The target is a PRD domain-containing protein.

Target sequence: MPQIQFCMIEDDLDPEVVTAQTIEIINRWLTDHQITQNDVQKAMLLSHVKAMVERAKTREKLPEVDPSLFDELSEQSLMLARKTVQLFNSLPMEEAYLLAVHYEVAIAN

Starting minibinder sequence: SRRVRRKIADAKAILEAGFTELRLDARRDTAGLGEEERARVLAEIEEVLYEDKLKRFQKLDNILERHGNEPPTPEEAAEEAEEEQ

The two are predicted to dock like this:
Amino acid sequence: MPQIQFCMIEDDLDPEVVTAQTIEIINRWLTDHQITQNDVQKAMLLSHVKAMVERAKTREKLPEVDPSLFDELSEQSLMLARKTVQLFNSLPMEEAYLLAVHYEVAIAN
Amino acid sequence: SRRVRRKIADAKAILEAGFTELRLDARRDTAGLGEEERARVLAEIEEVLYEDKLKRFQKLDNILERHGNEPPTPEEAAEEAEEEQ
């Protein structure tokens, strides 16, 4: 099945609705991988996702990043971050850097 | 490289904005408590936030230590030249 993809600009999606849907999707992924967040981690991720969804509407373009920059983060953290960014048609892979730390600290719980 | 240093600084700024939001929420959510109880709850919350921040900044600082001073690749240098125009 094709993955869900939010086209924020083309479909004029509501950022609050997409934020909630993104958090639901992430929570299913975390449950599937037996990752538990504490309350601070949940709040920090929500704050980040809200801001990221708003950036998806601006279509900000960022240069590509050398993948070797990710070698300090676990493969699982990077996988979750990339999957999250790939939910959006208008976010550059640079967003995965910003997001991966949230998954890294949750995995370390 | 300058791009790595900028990216890490941006990530830290975004994290700080998130922690600032959480501190403001905590002050708002505890406004109904007595002064002594509020001070105790806020101190506990600040300790948890500080510990979380240290973990995240350590990960970002490790990236900066390994990659922040690397010379740009040819592709990176070309992209940087275009961005400066």
């Amino acid at each position: 099945m094709p993955q869900i993809q939010f086209c924020m600009i083309e479909d004029d999606l509501d950022p609050e609705v997409v934020t909630a849907q993104t958090i639901e999707i992430i929570n299913r992924w975390l449950t599937d991988h037996q990752i538990t967040q504490n309350d601070v981690q949940k709040a920090m991720l929500l704050s980040h996702v809200k801001a990221m969804v708003e950036r998806a509407k601006t279509r900000e373009k960022l240069p590509e990043v050398d993948p070797s920059l990710f070698d300090e983060l676990s493969e699982q953290s990077l996988m979750l971050a990339r999957k999250t960014v790939q939910l959006f048609n208008s976010l550059p892979m640079e967003e995965a850097y910003l997001l991966a730390v949230h998954y890294e600290v949750a995995i370390a719980n | 490289s300058r791009r790595v240093r900028r990216k890490i600084a941006d990530a830290k700024a975004i994290l700080e904005a998130g922690f600032t939001e959480l501190r403001l929420d905590a002050r708002r959510d505890t406004a109904g408590l007595g002064e002594e109880e509020r001070a105790r709850v806020l101190a506990e919350i600040e300790e948890v936030l500080y510990e979380d921040k240290l973990k995240r900044f350590q990960k970002l600082d490790n990236i900066l230590e390994r990659h922040g001073n690397e010379p740009p690749t040819p592709e990176e240098a070309a992209e940087e030249a275009e961005e400066e125009q």

All structures and binding effects here are computational predictions; none was measured in an experiment.

## Variant 1: D52→V and H67→Y

What do D52→V and H67→Y do to the starting binder, our first reference? D52 rests against the target's V40, while H67 touches target L69 and hydrogen-bonds to the backbone of target S68.

Prediction: The pair is expected to reduce affinity sharply. No reliable bound arrangement emerges, and this variant alone cannot separate the two mutations.

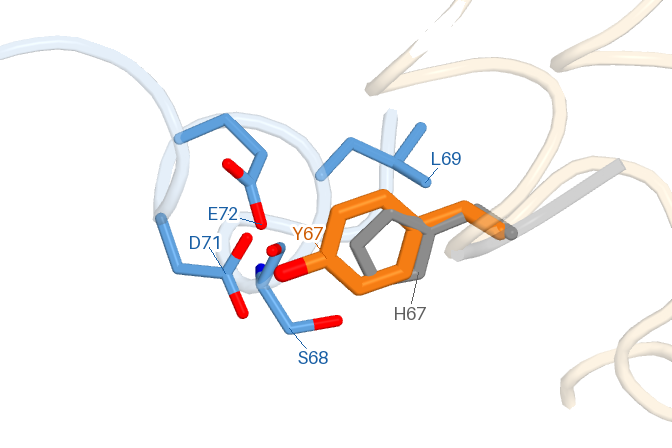
H67→Y overlaid on the reference pose, with the old side chain gray, the new one orange and target S68, L69, D71 and E72 blue. Each close-up shows one of several predicted models, with close polar atoms joined by dashes; a bond that most other predictions lack is treated as absent in the text.

## Variant 2: A11→S and R66→V

How does the binder respond to A11→S with R66→V? A11 only grazes target L98, and R66 forms a salt bridge with target E72.

Prediction: The predicted effect is strongly negative, and the binder's placement becomes uncertain. Valine cannot form the salt bridge, a plausible cause, though the polar serine may contribute.

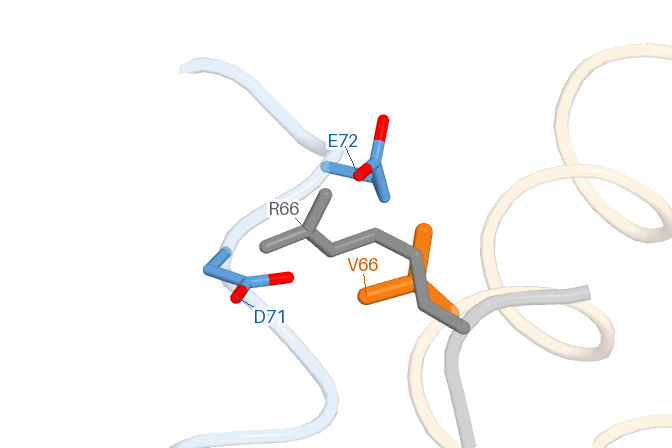
R66→V overlaid on the reference pose, beside target D71 and E72.

## Variant 3: H67→Y

What does H67→Y do alone? This histidine, on binder helix 2, meets the target's L69 and the backbone of its S68.

Prediction: Tyrosine is predicted to impair binding severely, leaving no dependable pose. Its larger ring may not fit where histidine does, which could be enough to account for variant 1.

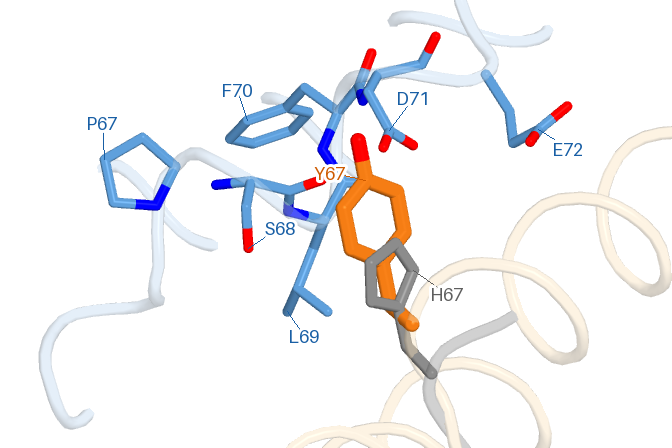
H67→Y overlaid on the reference pose, with target residues P67 through E72.

## Variant 4: E83→R

Does the charge reversal E83→R matter? E83 sits on binder helix 3, without lasting contact with the target.

Prediction: Expected affinity is essentially unchanged, so the reference stays. Binder H67 loses its contact with target L69, but the arginine makes no steady contact either, probably explaining why its charge matters little.

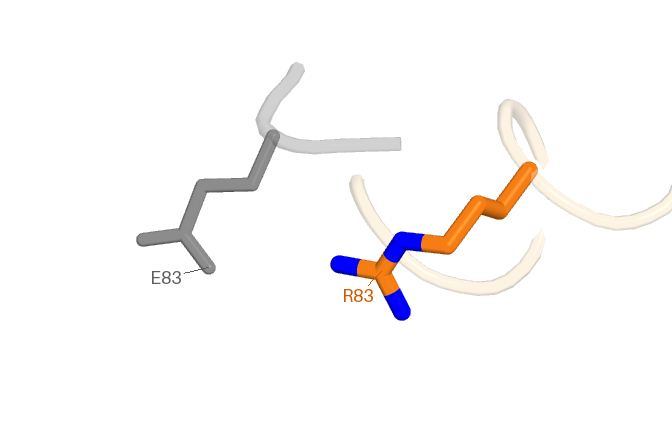
E83→R with the old binder overlaid on the new pose and no target residue near enough to draw.

## Variant 5: K7→Q and F19→E

What happens with K7→Q and F19→E, both on binder helix 1? K7 lies against target Y97, and F19 against target M44.

Prediction: Together they are expected to enhance affinity greatly, and this variant becomes the reference. Q7 meets the target's E64 and V65 and hydrogen-bonds to its D66 backbone, while E19 still touches M44. Binder D10 and I14 gain contact with target P63, and binder A11 with target L98, although some contacts with target V40, M44 and S47 disappear. Glutamine's amide suits an exposed backbone and may drive the gain, but neither mutation is isolated.

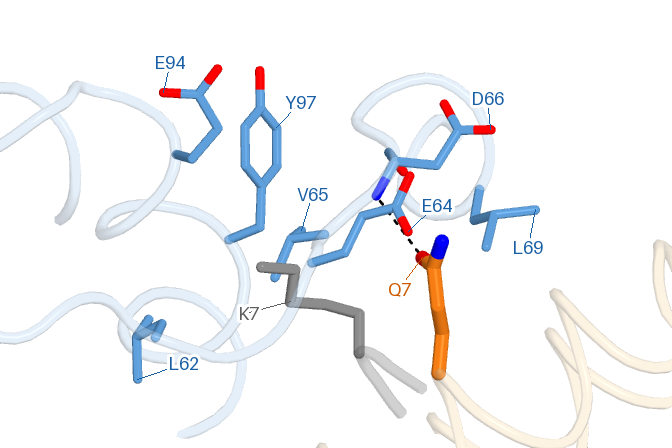
K7→Q among target residues including E64, V65, D66 and Y97.

## Variant 6: E21→V and R56→E

Where do E21→V and R56→E lead? E21 forms a salt bridge with target K50, and R56 lies across target V101 and V105.

Prediction: The predicted effect is heavily negative, with no trustworthy pose. Losing the salt bridge could be responsible, as could placing a carboxylate beside nonpolar valines.

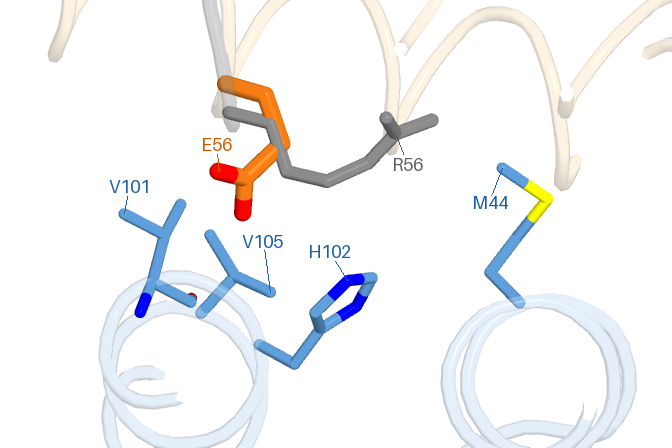
R56→E overlaid on the reference pose, with target M44, V101, H102 and V105.

## Variant 7: L22→W and L60→Y

What comes of the aromatic substitutions L22→W and L60→Y? L22 nestles against the target's V40, A43 and M44, and L60 against its F70.

Prediction: These mutations are predicted to impair binding badly. The binder has no convincing placement, perhaps because one or both rings are too bulky for a leucine's space.

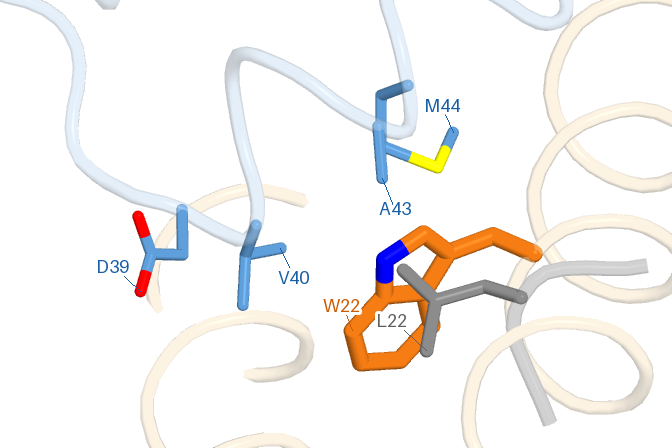
L22→W beside target D39, V40, A43 and M44.

## Variant 8: E16→D and E19→F

What if E16→D accompanies E19→F, a return to the starting residue? E16 brushes target M44, and E19 sits against it.

Prediction: The predicted effect is positive, and both mutations enter the reference. D16 has no steady target contact, while F19 lies on M44. Binder E21 regains a hydrogen bond to target S47, though binder L15 loses touch with target L98, V101 and H102. Phenylalanine probably suits the greasy methionine better than glutamate does, but D16's share is unknown.

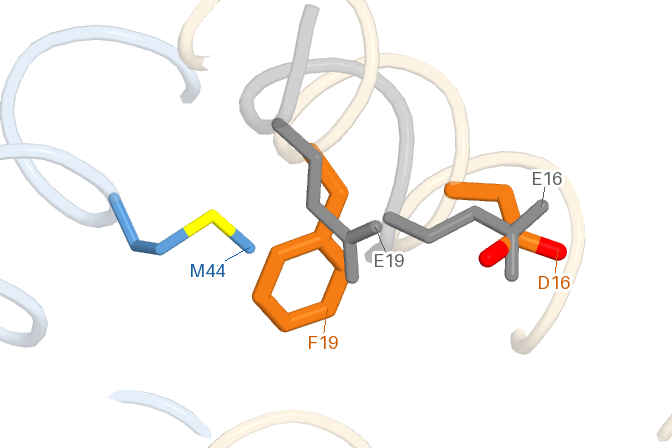
E19→F and E16→D with target M44.

## Variant 9: F19→M and L49→F

How do the hydrophobic swaps F19→M and L49→F fare? F19 covers target M44, and L49 touches target V40.

Prediction: They are expected to reduce affinity substantially. M19 still reaches M44, but F49 makes no steady target contact, and binder E21 loses its bond to target S47. Shape seems to matter as well as hydrophobicity, at one position or both.

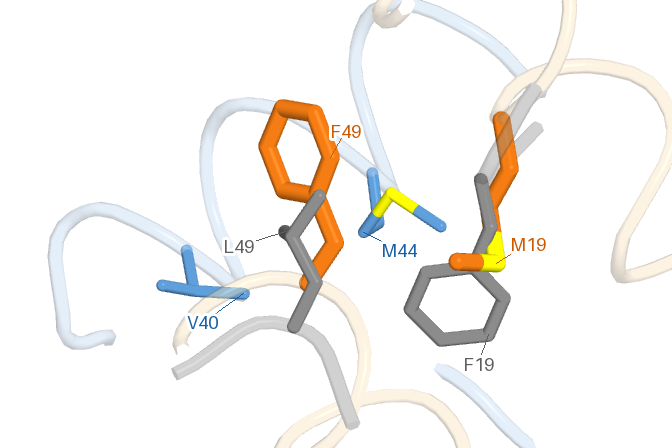
F19→M and L49→F with target V40 and M44.

## Variant 10: Q7→M

What does Q7→M change? Q7 contacts the target's V65, D66 and L69 and hydrogen-bonds to the D66 backbone.

Prediction: Methionine is predicted to impair binding greatly, and the pose becomes unreliable. It is similar in length to glutamine but lacks the amide, suggesting that the hydrogen bond matters.

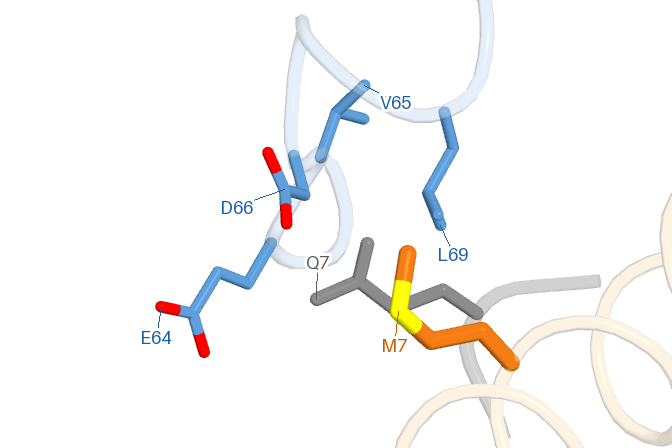
Q7→M overlaid on the reference pose, with target E64, V65, D66 and L69.

## Variant 11: D10→V

What follows from D10→V? This aspartate on binder helix 1 leans on P63 in a target loop.

Prediction: The predicted effect is strongly negative. The binder adopts a different pose, with V10 against target E72, L73 and E104. Branched, nonpolar valine may strain the helix or favor another surface, but the contacts do not settle why.

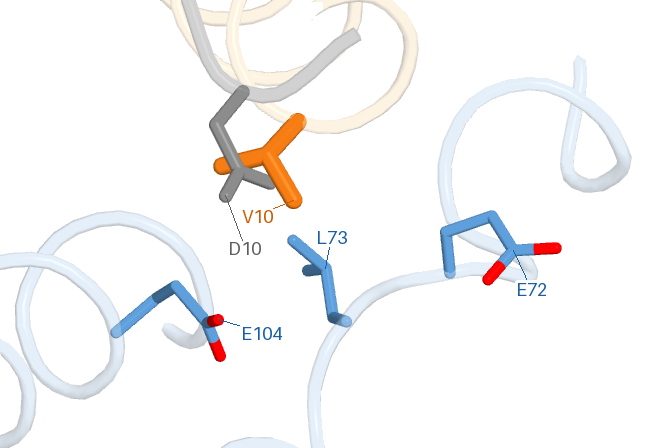
D10→V with the old binder overlaid on the new pose, beside target E72, L73 and E104.

## Variant 12: L22→W

How does L22→W behave by itself? In the current reference, L22 contacts target A43 and M44.

Prediction: Tryptophan is expected to reduce affinity markedly. It keeps those contacts and adds target V40, but binder L49 loses V40 and binder Q7 no longer rests against target D66. The large ring may disturb the fit elsewhere.

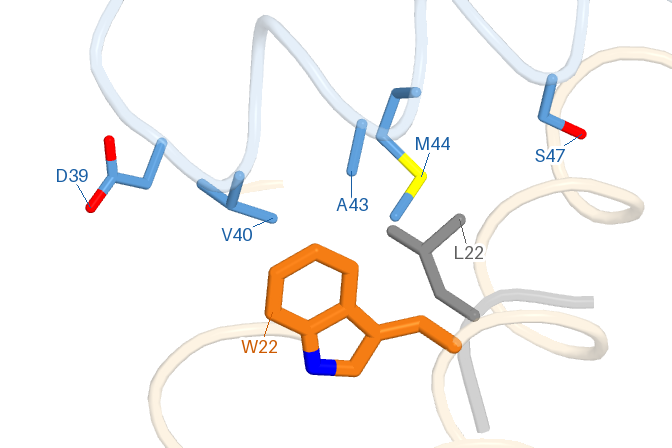
L22→W with target D39, V40, A43, M44 and S47.

## Variant 13: K59→D and H67→Y

What about pairing K59→D with H67→Y? K59 forms a salt bridge with target E104, and H67 touches target L69.

Prediction: The combination is predicted to impair binding severely, with no credible pose. Aspartate could repel E104, but tyrosine was already damaging alone, so the cost of K59→D is unknown.

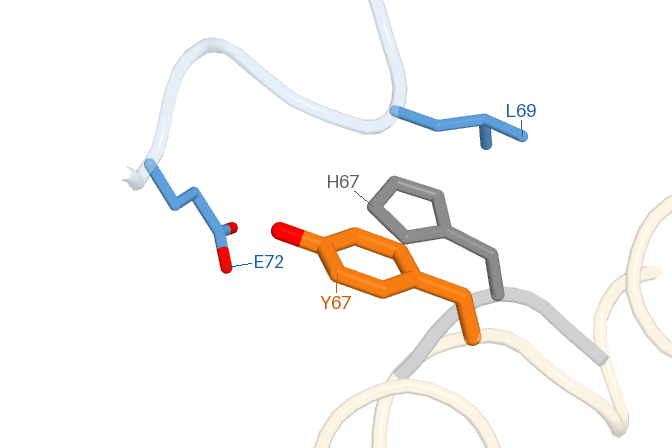
H67→Y overlaid on the reference pose, with target L69 and E72.

## Variant 14: V48→A

What is the effect of V48→A? V48, on binder helix 2, presses against target V40.

Prediction: Alanine is predicted to improve binding and joins the reference. A48 only skims V40, and binder Q7 loses its packing against target D66 while keeping the hydrogen bond. Relieved crowding or alanine's preference for helices might help; the contacts alone do not explain the gain.

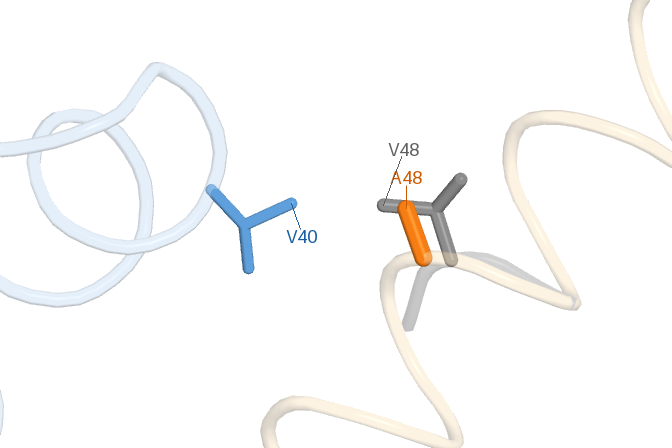
V48→A beside target V40.

## Variant 15: R56→P

How does helix 2 take R56→P? R56 spans the target's M44, V101 and V105 and hydrogen-bonds to its H102.

Prediction: A large negative effect is predicted, with no clear bound arrangement. Proline lacks both arginine's reach and a backbone NH, so it probably disrupts the contacts and the helix together.

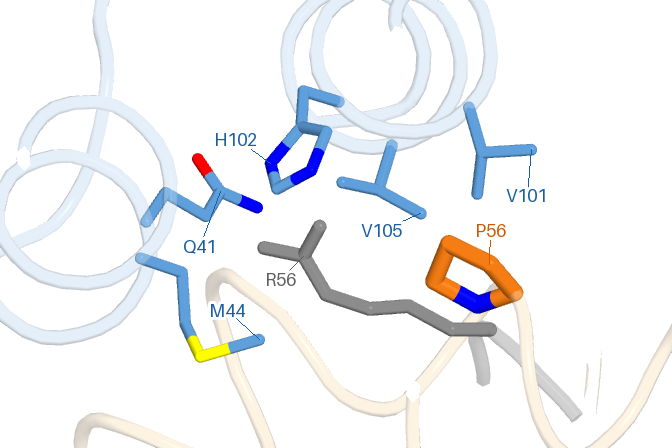
R56→P overlaid on the reference pose, with target Q41, M44, V101, H102 and V105.

## Variant 16: D10→I and E21→K

What do D10→I and E21→K do together? D10 touches target P63, while E21 hydrogen-bonds to target S47 and pairs with target K50.

Prediction: They are expected to reduce affinity steeply, leaving the pose in doubt. Lysine may repel K50, and isoleucine may share valine's problem at position 10.

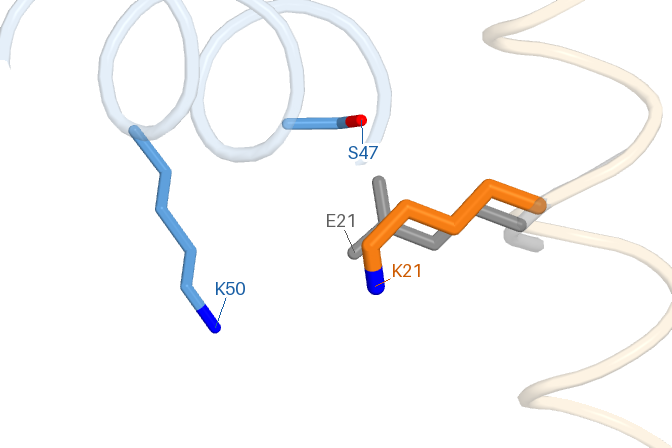
E21→K with target S47 and K50.

## Variant 17: A48→S and R56→K

How do A48→S and R56→K compare with the reference? A48 lightly touches target V40, and R56 engages target M44, V101, H102 and V105.

Prediction: The predicted effect is strongly negative. S48 still grazes V40, while K56 reaches only V101 and H102, without the hydrogen bond. Binder Q7's bond to target D66 and binder E21's salt bridge to target K50 also vanish. Keeping the positive charge may not suffice, though serine could also be responsible.

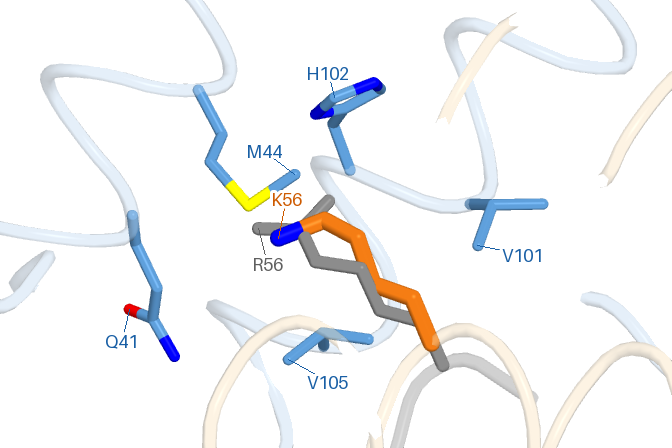
R56→K with target Q41, M44, V101, H102 and V105.

## Variant 18: R56→L

And what of R56→L? It removes the charged side chain that bonds to target H102 and lies along target M44, V101 and V105.

Prediction: The predicted effect is about neutral, and the reference keeps arginine. L56 contacts V101, H102 and V105. Elsewhere, binder A11 and L15 reach target L98 and binder D52 hydrogen-bonds to target N38, while binder K59 loses its salt bridge. Nonpolar contact with both valines, which lysine did not maintain, may matter more here than charge.

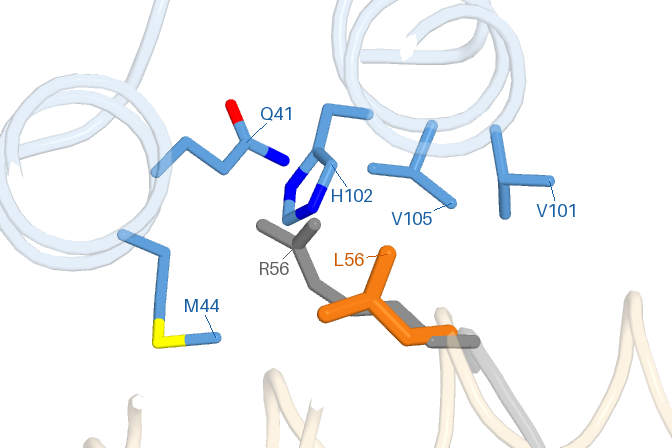
R56→L with target Q41, M44, V101, H102 and V105.

## Variant 19: D52→L

What does D52→L bring? D52, on binder helix 2, sits against target V40.

Prediction: Leucine is expected to reduce affinity greatly. It touches target V40, Q41 and M44, but binder R56 loses target V105 and binder I63 loses target E72. Its broader local contact may come at the price of shifting the helix.

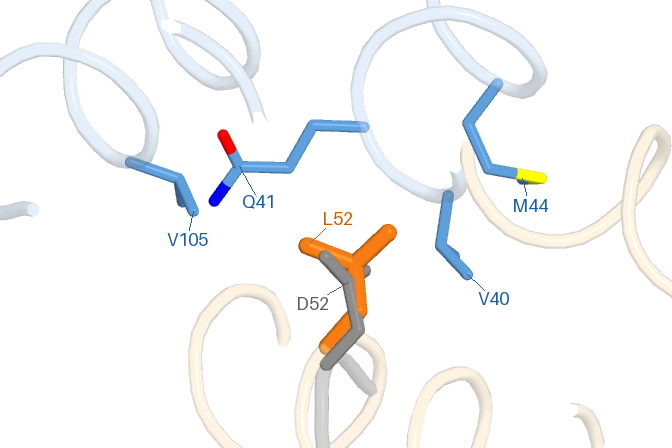
D52→L with target V40, Q41, M44 and V105.

## What this target wants

The best design overall is variant 14, which differs from the start by K7→Q, E16→D and V48→A. Together these are predicted to improve binding greatly, and the modelled interface is confident.

Final sequence: SRRVRRQIADAKAILDAGFTELRLDARRDTAGLGEEERARVLAEIEEALYEDKLKRFQKLDNILERHGNEPPTPEEAAEEAEEEQ

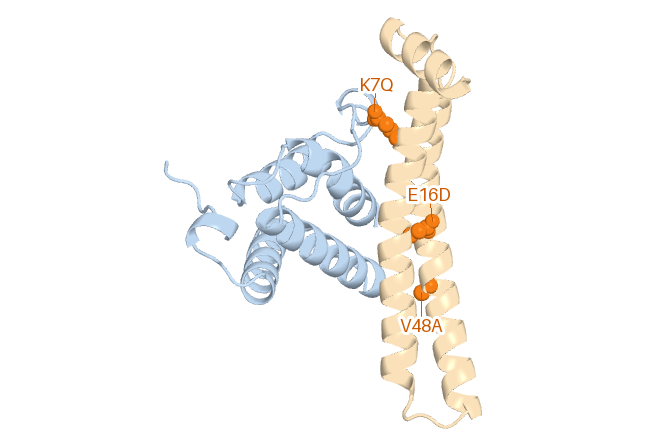
The final complex, with the target pale blue, the binder pale orange and side chains that differ from the start as orange spheres.

On binder helix 1, the predictions favor glutamine at 7 to hydrogen-bond with the target's D66 backbone, aspartate at 10 beside its P63, and leucine at 22 against its A43 and M44. They also lean toward phenylalanine at 19 on target M44 and glutamate at 21 by target S47 and K50, though these positions change only in paired mutations.

On helix 2, they favor a small alanine at 48 and aspartate over leucine at 52, both near target V40. Position 56 takes arginine or leucine against target V101 and V105, and 67 prefers histidine to tyrosine beside target L69. Paired mutations give weaker support to leucine at 49 and to positive charges at 59 and 66, facing target E104 and E72 respectively.

The predictions argue against methionine at 7, valine at 10, larger rings at 22 and 67, and proline at 56. Across this surface, they favor side chains that preserve the overall fit over those that simply add hydrophobic bulk.